Q: The target is an AsnC family transcriptional regulator: MTENFLLDPSDIRVLRVLQRDASQSIAEIARAAGMSQTPCWRRIKKLKEMGVIRQVAAIVDREAVGLGFVAYAFVKLTVPSRENMETFDKLVHHWQEVVTCERITGAVDYLIKVVTEDIKAYDNFLRLKLLDNTLVSDVQSRIVVNTVKDTVALPLRER

The starting binder is an antibody Fv: VH: EVQLVQSGAEVKKPGASVKVSCKASGYNFNDYGIHWVRQAPGQGLEWIGYIKPGIDLITYARKFQGRVTMTADTSTSTVYMELSSLRSEDTAVYYCARQDYNPGEQRAYWGQGTLVTVSS VL: DVQVTQSPSSLSASVGDRVTITCRSSQSRLRGNGKYFFSWYLHKPGKAPQLLIYEASTRQSGVPDRFSGSGSGTDFTLTISSLQPEDFATYYCQQDVAFKWTFGQGTKVEIK

Predicted starting complex, target first:
């Protein structure tokens, strides 16, 4: 796919407002973005149609819903072939505990973020899902002690 | 307790298809995959393929690619293996199996076997 | 694809004998904890295969102490230290790599 058209400064201002709070009325969004309502509405519609705005969803506080345990796992496959990576991708898509999964460079193959209620639930995920196969050769866990920053906002630039 | 119970013996003519079932119980069906293995008279164990229920993850042995189809029915906790274009050399006992790979503890569970006879 | 070569194809032995069966894999596959994805099965006519040894050397629960597995890299051995009447059967090594199983050709242990 070729590069999309550059977003103009007004598109960026609308995106910045929406990244902070997309539940506002069109009037509130337009005011915060420095434009009138009709052009603001048209820009939002265009950004959704283009796929620049991929979805609108609530951000849930994991502590409030009892999901107090976060770990990052470095995952190494036994054989990191194309076929085996595709297999791992399929598996990880169905593991609800895994909230992000990224193929990375270096000595390991994947970095995954795992969210569970506690350390016992994380151990169950490792034993029954991540390691209960011959696809994964090694896992190194890094347990999150404190979340200092966790944002979905991208550093948008108008130029 | 984990159990795998297979369908009964089948007699088929060459060129037909056979579909063997394997009903799982005693565990969460979608948590584990099922392998299929056969043994023809006078032969060793031969792996046919693997299916993980609940997701689109199916792998067939190269020898059987194009003739075997594996499916799963989550509502009945049952896996199926269908072998088409049957020949006399497909006469065998067919097994379904689950093998755990938990670090430090691994268990295997096998169905009782299903005899498939292909004869004119 | 993984190739696994098992020997011997058959052997004759008496009760009480020490029996040794070997397998060589074309590929060494090791988990990060130093364990191999390599197993030994026992198979008797009319019965389902029975897991004896997993991770090359770990005895399955309920398997008698006379069965032991060893080996590393690509070379693996099953030993029966003192053959019993119920041990006359066919034995298979098995390797699993990414959900694909490969069995050795089998070793039929027969009464002398």
């Amino acid at each position: 796919m070729t590069e999309n058209f550059l977003l103009d400064p007004s598109d960026i201002r609308v995106l910045r407002v929406l990244q902070r709070d997309a539940s506002q009325s069109i009037a509130e969004i337009a005011r915060a973005a420095g434009m009138s309502q009709t052009p603001c509405w048209r820009r939002i519609k265009k950004l959704k149609e283009m796929g620049v705005i991929r979805q609108v969803a609530a951000i849930v506080d994991r502590e409030a819903v009892g999901l107090g345990f976060v770990a990052y796992a470095f995952v190494k496959l036994t054989v990191p072939s194309r076929e085996n990576m595709e297999t791992f991708d399929k598996l990880v898509h169905h593991w609800q505990e895994v909230v992000t999964c990224e193929r990375i460079t270096g000595a390991v193959d994947y970095l995954i973020k795992v969210v569970t209620e506690d350390i016992k639930a994380y151990d169950n995920f490792l034993r029954l899902k991540l390691l209960d196969n011959t696809l994964v050769s090694d896992v190194q866990s890094r347990i999150v002690v404190n979340t200092v920053k966790d944002t979905v906002a991208l550093p948008l630039r108008e130029r | 307790e984990v159990q795998l119970v297979q369908s009964g013996a089948e007699v088929k003519k060459p060129g037909a298809s056979v579909k063997v079932s394997c009903k799982a119980s005693g565990y969460n069906f979608n948590d584990y995959g099922i392998h299929w293995v056969r043994q023809a008279p006078g032969q060793g164990l031969e792996w046919i393929g693997y299916i993980k229920p609940g997701i689109d993850l199916i792998t067939y042995a190269r020898k059987f690619q194009g003739r075997v189809t594996m499916t799963a029915d989550t509502s009945t906790s049952t896996v199926y293996m269908e072998l088409s274009s049957l020949r006399s050399e497909d006469t065998a006992v067919y097994y379904c199996a689950r093998q755990d790979y938990n670090p430090g503890e691994q268990r295997a569970y096998w169905g009782q076997g299903t005899l498939v006879t292909v004869s004119s | 694809d993984v190739q696994v070569t098992q020997s011997p194809s058959s052997l004759s032995a008496s009760v009480g004998d020490r029996v040794t069966i070997t397998c060589r894999s074309s590929q060494s596959r090791l988990r990060g904890n130093g364990k191999y994805f390599f197993s030994w099965y026992l198979h008797k006519p009319g019965k389902a295969p029975q897991l004896l040894i997993y991770e090359a050397s770990t005895r399955q629960s309920g398997v008698p102490d006379r069965f032991s597995g060893s080996g590393s890299g690509t070379d693996f051995t099953l030993t029966i230290s003192s053959l019993q009447p119920e041990d006359f059967a066919t034995y298979y090594c098995q390797q699993d790599v990414a959900f694909k199983w490969t069995f050795g050709q089998g070793t039929k242990v027969e009464i002398k």

Where do they meet?

A: The site spans a helical face bearing Leu91 and His94, a loop from Asp132 to Leu135, the strand after it, and nearby Thr78 and Val79. Target residues have no prefix, while H: and L: mark the binder's heavy and light chains, each numbered sequentially. Every structure and outcome here reflects a computed prediction, not a laboratory measurement.

Q: What comes of combining H:Ile55 to Thr, H:Tyr101 to His and L:Phe37 to Leu?

A: A large predicted loss. Originally, H:Ile55 rests against Leu91 and His94, H:Tyr101 covers Asp132 through Thr134, and L:Phe37 meets Thr134. All three side chains shrink, but the mutant cannot be placed reliably, and no single mutation can be blamed.

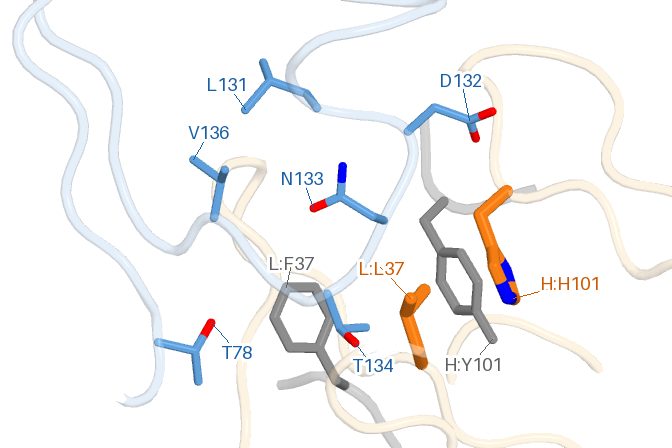
H:Tyr101 to His and L:Phe37 to Leu near Asp132 and Thr134, with old side chains gray, new ones orange and target residues blue. Each close-up shows one of several predicted models, with close polar atoms joined by dashes; only those that persist from model to model count as bonds in the text.

Q: What about L:Ala98 to Asn?

A: It is expected to hurt badly. The alanine's backbone hydrogen-bonds to Thr134, so a larger side chain may crowd that close approach. This is an inference, since the mutant has no dependable modelled position.

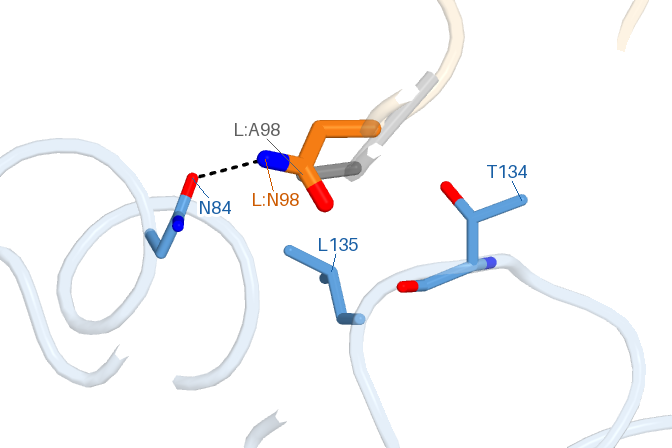
L:Ala98 to Asn beside Asn84, Thr134 and Leu135.

Q: And L:Asp96 to His?

A: That is a predicted loss. The aspartate touches Thr134 and hydrogen-bonds to it. A bulkier ring may fit poorly there, though the new contacts are uncertain.

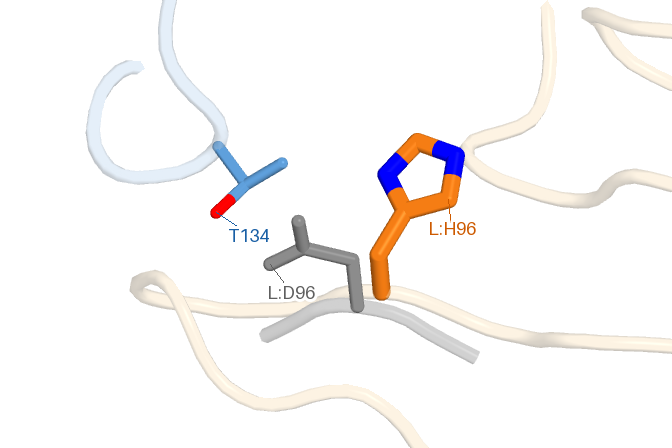
L:Asp96 to His beside Thr134.

Q: How does L:Arg29 to Phe fare with L:Ala98 to Lys?

A: The pair brings a large predicted loss. L:Arg29 lies against Thr78 and Val79 in the starting design, and L:Ala98 bonds to Thr134. With no trustworthy arrangement for the mutant, contacts cannot separate the two effects.

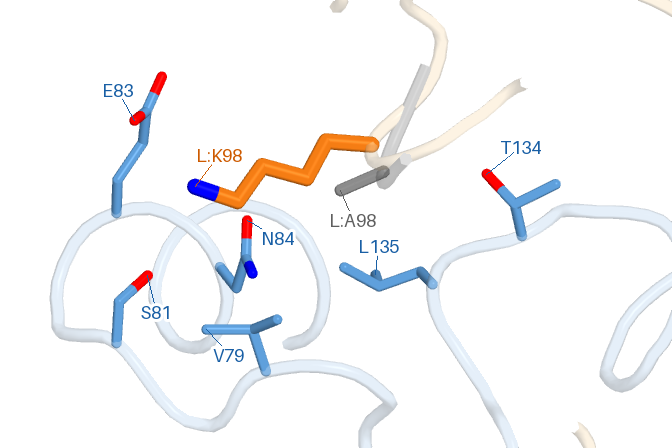
L:Ala98 to Lys near Glu83, Asn84, Thr134 and Leu135.

Q: What about H:Asn102 to Lys with H:Pro103 to Trp?

A: The prediction is essentially unchanged. Lysine keeps the backbone hydrogen bond to Asp132, and tryptophan takes over proline's contact with Leu131. Neighbouring contacts thin, including L:Arg31's bond to Asn133, and the starting design remains the best design so far.

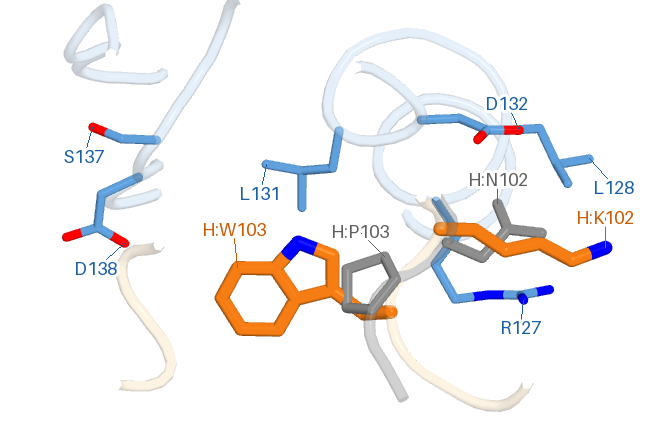
H:Asn102 to Lys and H:Pro103 to Trp near Leu131 and Asp132.

Q: What does L:Arg31 to Thr do?

A: It is expected to hurt. Arginine donates hydrogen bonds to the backbone of Leu131 and Asn133 and touches Ser137. Threonine probably lacks that reach, although the mutant's placement is unresolved.

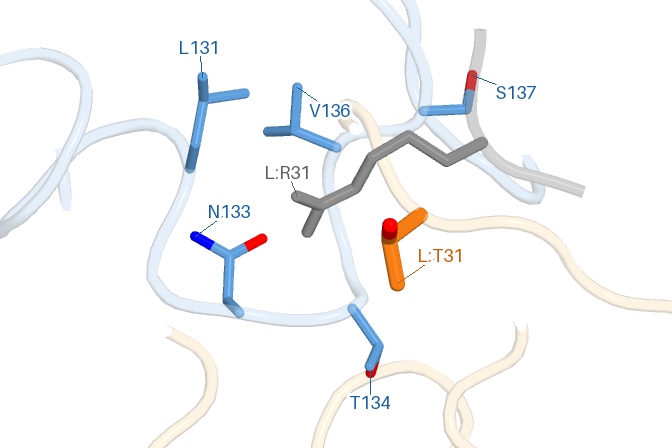
L:Arg31 to Thr near Leu131, Asn133 and Ser137.

Q: And H:Tyr101 to Lys?

A: The predicted loss is large. Tyrosine lies across Asp132, Asn133 and Thr134, with its backbone bonded to Asp132. No reliable complex emerges with lysine, perhaps because a flexible chain cannot replace a broad ring.

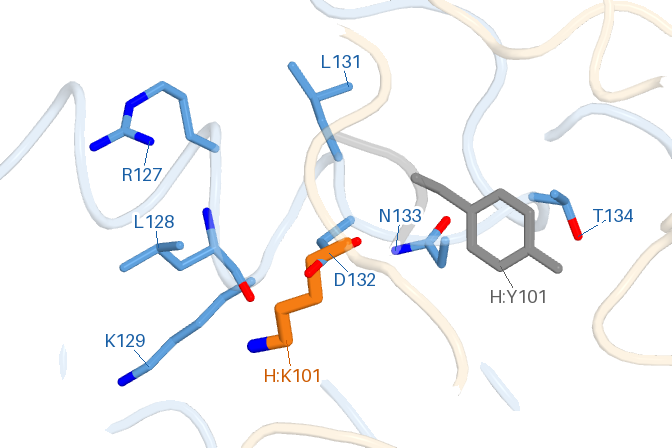
H:Tyr101 to Lys near Asp132, Asn133 and Thr134, with the mutant laid onto the earlier design's pose.

Q: What happens with L:Arg29 to Phe alone?

A: It gives a predicted gain and becomes the best design so far. Phenylalanine meets Thr78 and Val79 as arginine does, and plausibly suits their nonpolar surfaces better. L:Phe37 now reaches Thr78 and L:Ala98 reaches Leu135, while L:Arg31 leaves Ser137. This also implicates L:Ala98 to Lys in the earlier pair's loss.

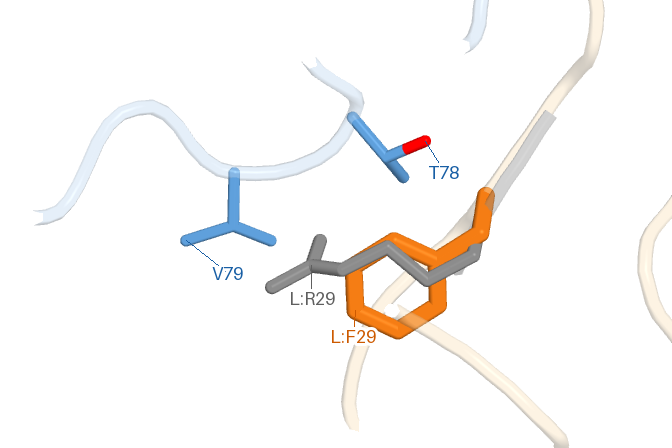
L:Arg29 to Phe beside Thr78 and Val79.

Q: Keeping L:Phe29, what about H:Asn102 to Tyr, H:Pro103 to Ile and L:Arg31 to Ala?

A: Together they are expected to hurt greatly. H:Tyr102 only grazes Arg127 and Asp132, without the backbone bond, and H:Ile103 makes no lasting contact. L:Ala31 gives up the bonds to Leu131 and Asn133 and merely brushes Val136. Several holds on the target loop vanish together, so the blame cannot be divided.

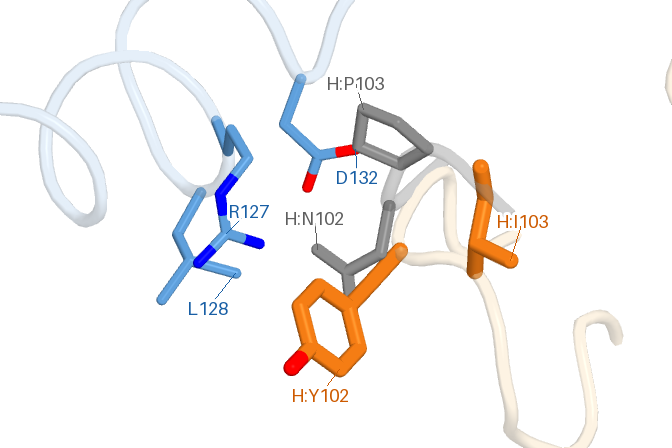
H:Asn102 to Tyr and H:Pro103 to Ile near Arg127 and Asp132, with the old binder laid onto the new pose.

Q: And L:Phe37 to Leu by itself?

A: It comes out about even and is not kept. Leucine retains Thr134 but loses Thr78, while L:Arg31 adds a bond to Val136's backbone and L:Asp96 a backbone bond to Thr134. The ring seems dispensable here.

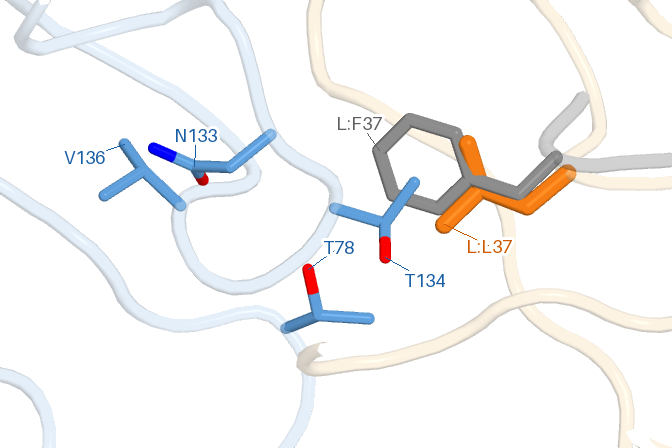
L:Phe37 to Leu near Thr78 and Thr134.

Q: How about H:Ile55 to Thr by itself?

A: A loss is predicted. Threonine still touches His94 but no longer Leu91. H:Gly54 gains a backbone bond to His94 as H:Asp56 loses its own to Lys90. The smaller, more polar side chain probably covers this hydrophobic spot less well.

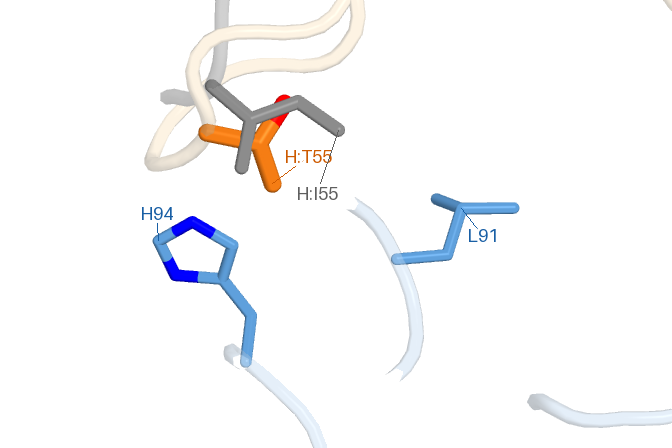
H:Ile55 to Thr beside Leu91 and His94.

Q: What does L:Phe99 to Ile change?

A: Little, in the prediction, so phenylalanine stays. Isoleucine gives up Thr87 and Leu91, keeps Asn133 and Leu135, and adds a backbone bond to Thr134. The new bond may offset the reduced packing.

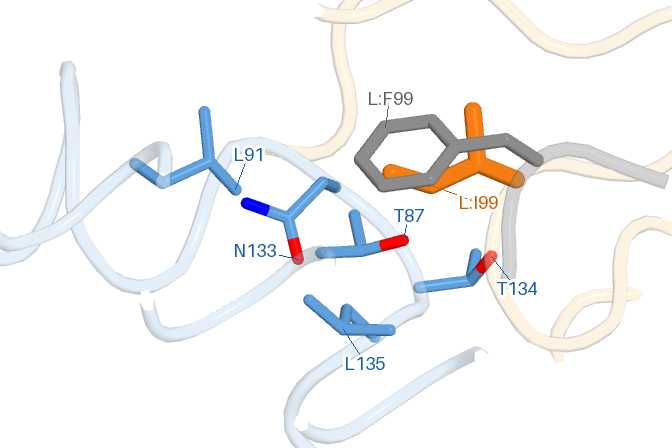
L:Phe99 to Ile among Thr87, Leu91, Asn133, Thr134 and Leu135.

Q: What about L:Arg31 to Asn with L:Ala98 to Ser?

A: This mutant shows a large predicted loss. Asparagine bonds to the backbone of Asn133 but not Leu131. Serine loses the Leu135 contact and the backbone-to-backbone part of the bonding with Thr134, and H:Tyr101 loses its bond to Asp132. Either mutation, or both, may unsettle the fit around the loop.

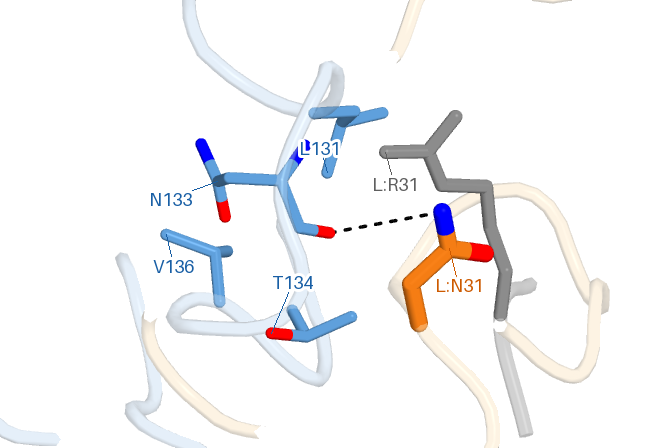
L:Arg31 to Asn near Leu131 and Asn133, with the old binder laid onto the new pose.

Q: And H:Asp56 to Tyr, L:Phe37 to Gln and L:Asp96 to Gln?

A: They are expected to hurt severely. Beforehand, H:Asp56's backbone bonds to Lys90, and both light-chain residues contact Thr134. The mutant has no credible placement, so contacts leave the cause open.

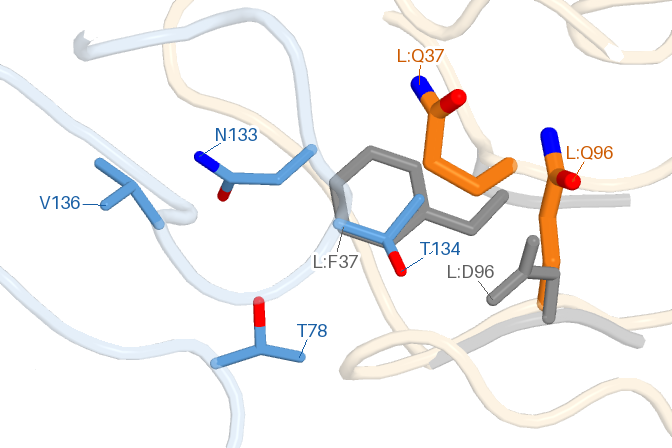
L:Phe37 to Gln and L:Asp96 to Gln near Thr78 and Thr134.

Q: What comes of L:Leu30 to Arg with L:Asp96 to Ala?

A: A predicted gain, and both enter the best design so far. L:Arg30 only skims Ser137, as leucine does, while alanine loses the hydrogen bond to Thr134 and scarcely meets it. Elsewhere, H:Pro103 reaches Arg127 and L:Arg31 bonds to Val136's backbone, though some light-chain packing on Thr78 and Leu135 goes. Removing a partly buried charge might help, but neither mutation is isolated.

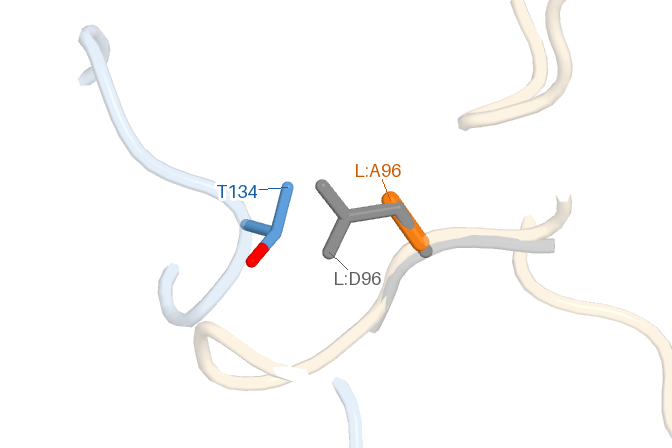
L:Asp96 to Ala beside Thr134.

Q: From there, how does H:Tyr101 to Val fare?

A: It brings a large predicted loss. Valine still touches Asp132, Asn133 and Thr134, but the backbone bond to Asp132 disappears and H:Pro103 leaves Arg127. As with lysine, the likely lesson is that tyrosine's shape helps seat this binder loop.

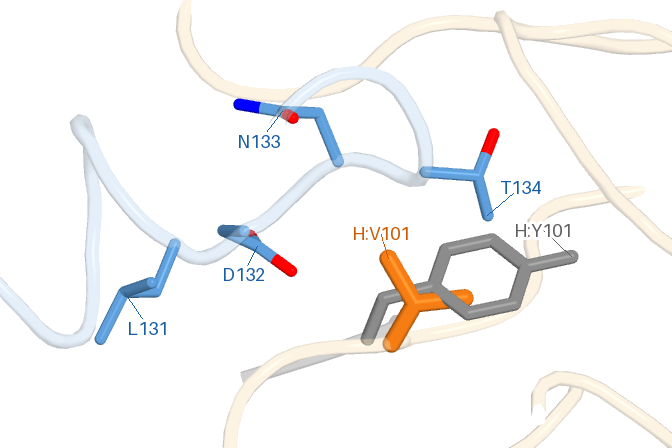
H:Tyr101 to Val near Asp132, Asn133 and Thr134.

Q: What about H:Lys52 to Tyr, H:Ile58 to Thr and L:Arg30 to Gln?

A: The combination is expected to help, and all three are kept. Tyrosine replaces lysine against Leu91, plausibly a better partner for leucine. Neither residue at H:58 makes steady contact, and L:Gln30 still only skims Ser137. New hydrogen bonds join H:Asn30 and H:Asp31 to His94 and H:Tyr32 to Asp132, while H:Asp56 loses its bond to Lys90. No one mutation can take the credit.

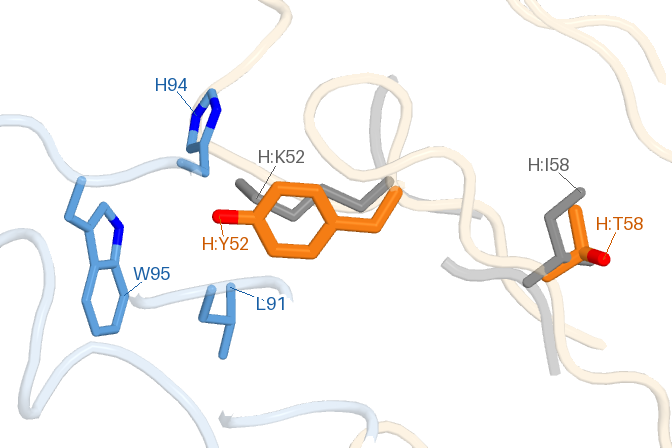
H:Lys52 to Tyr and H:Ile58 to Thr, with Leu91, His94 and Trp95.

Q: Which design is best overall?

A: That mutant, whose sequence is: VH: EVQLVQSGAEVKKPGASVKVSCKASGYNFNDYGIHWVRQAPGQGLEWIGYIYPGIDLTTYARKFQGRVTMTADTSTSTVYMELSSLRSEDTAVYYCARQDYNPGEQRAYWGQGTLVTVSS VL: DVQVTQSPSSLSASVGDRVTITCRSSQSFQRGNGKYFFSWYLHKPGKAPQLLIYEASTRQSGVPDRFSGSGSGTDFTLTISSLQPEDFATYYCQQAVAFKWTFGQGTKVEIK

Relative to the start, it carries H:Lys52 to Tyr, H:Ile58 to Thr, L:Arg29 to Phe, L:Leu30 to Gln and L:Asp96 to Ala. The overall predicted gain is large, and the interface is modelled with confidence.

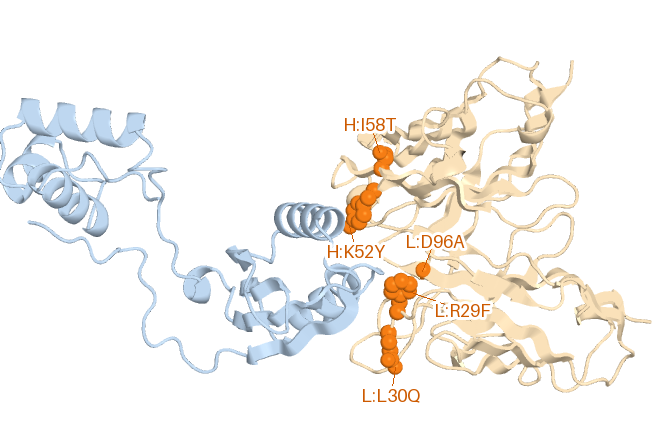
The whole final complex, with the target pale blue, the binder pale orange and side chains that differ from the start as orange spheres.

Q: So what does this target want from a binder?

A: The predictions favor a close fit around Leu131 through Ser137, much of it through backbone hydrogen bonds. That means tyrosine at H:101, a long hydrogen-bond donor in L:Arg31, and a small alanine at L:98. Alanine at L:96 also fits, though its benefit appears only alongside another mutation.

On the flanks, they favor nonpolar surface: L:Phe29 against Thr78 and Val79, and H:Ile55, perhaps with H:Tyr52, against Leu91. Leucine at L:37 or isoleucine at L:99 does about as well as phenylalanine. L:Lys100 keeps a modelled salt bridge to Glu83, though no mutant tests its worth.

The changes to avoid, by these predictions, are replacing H:Tyr101, shortening L:Arg31, enlarging L:Ala98, putting histidine at L:96, and trading H:Ile55 for a smaller polar residue.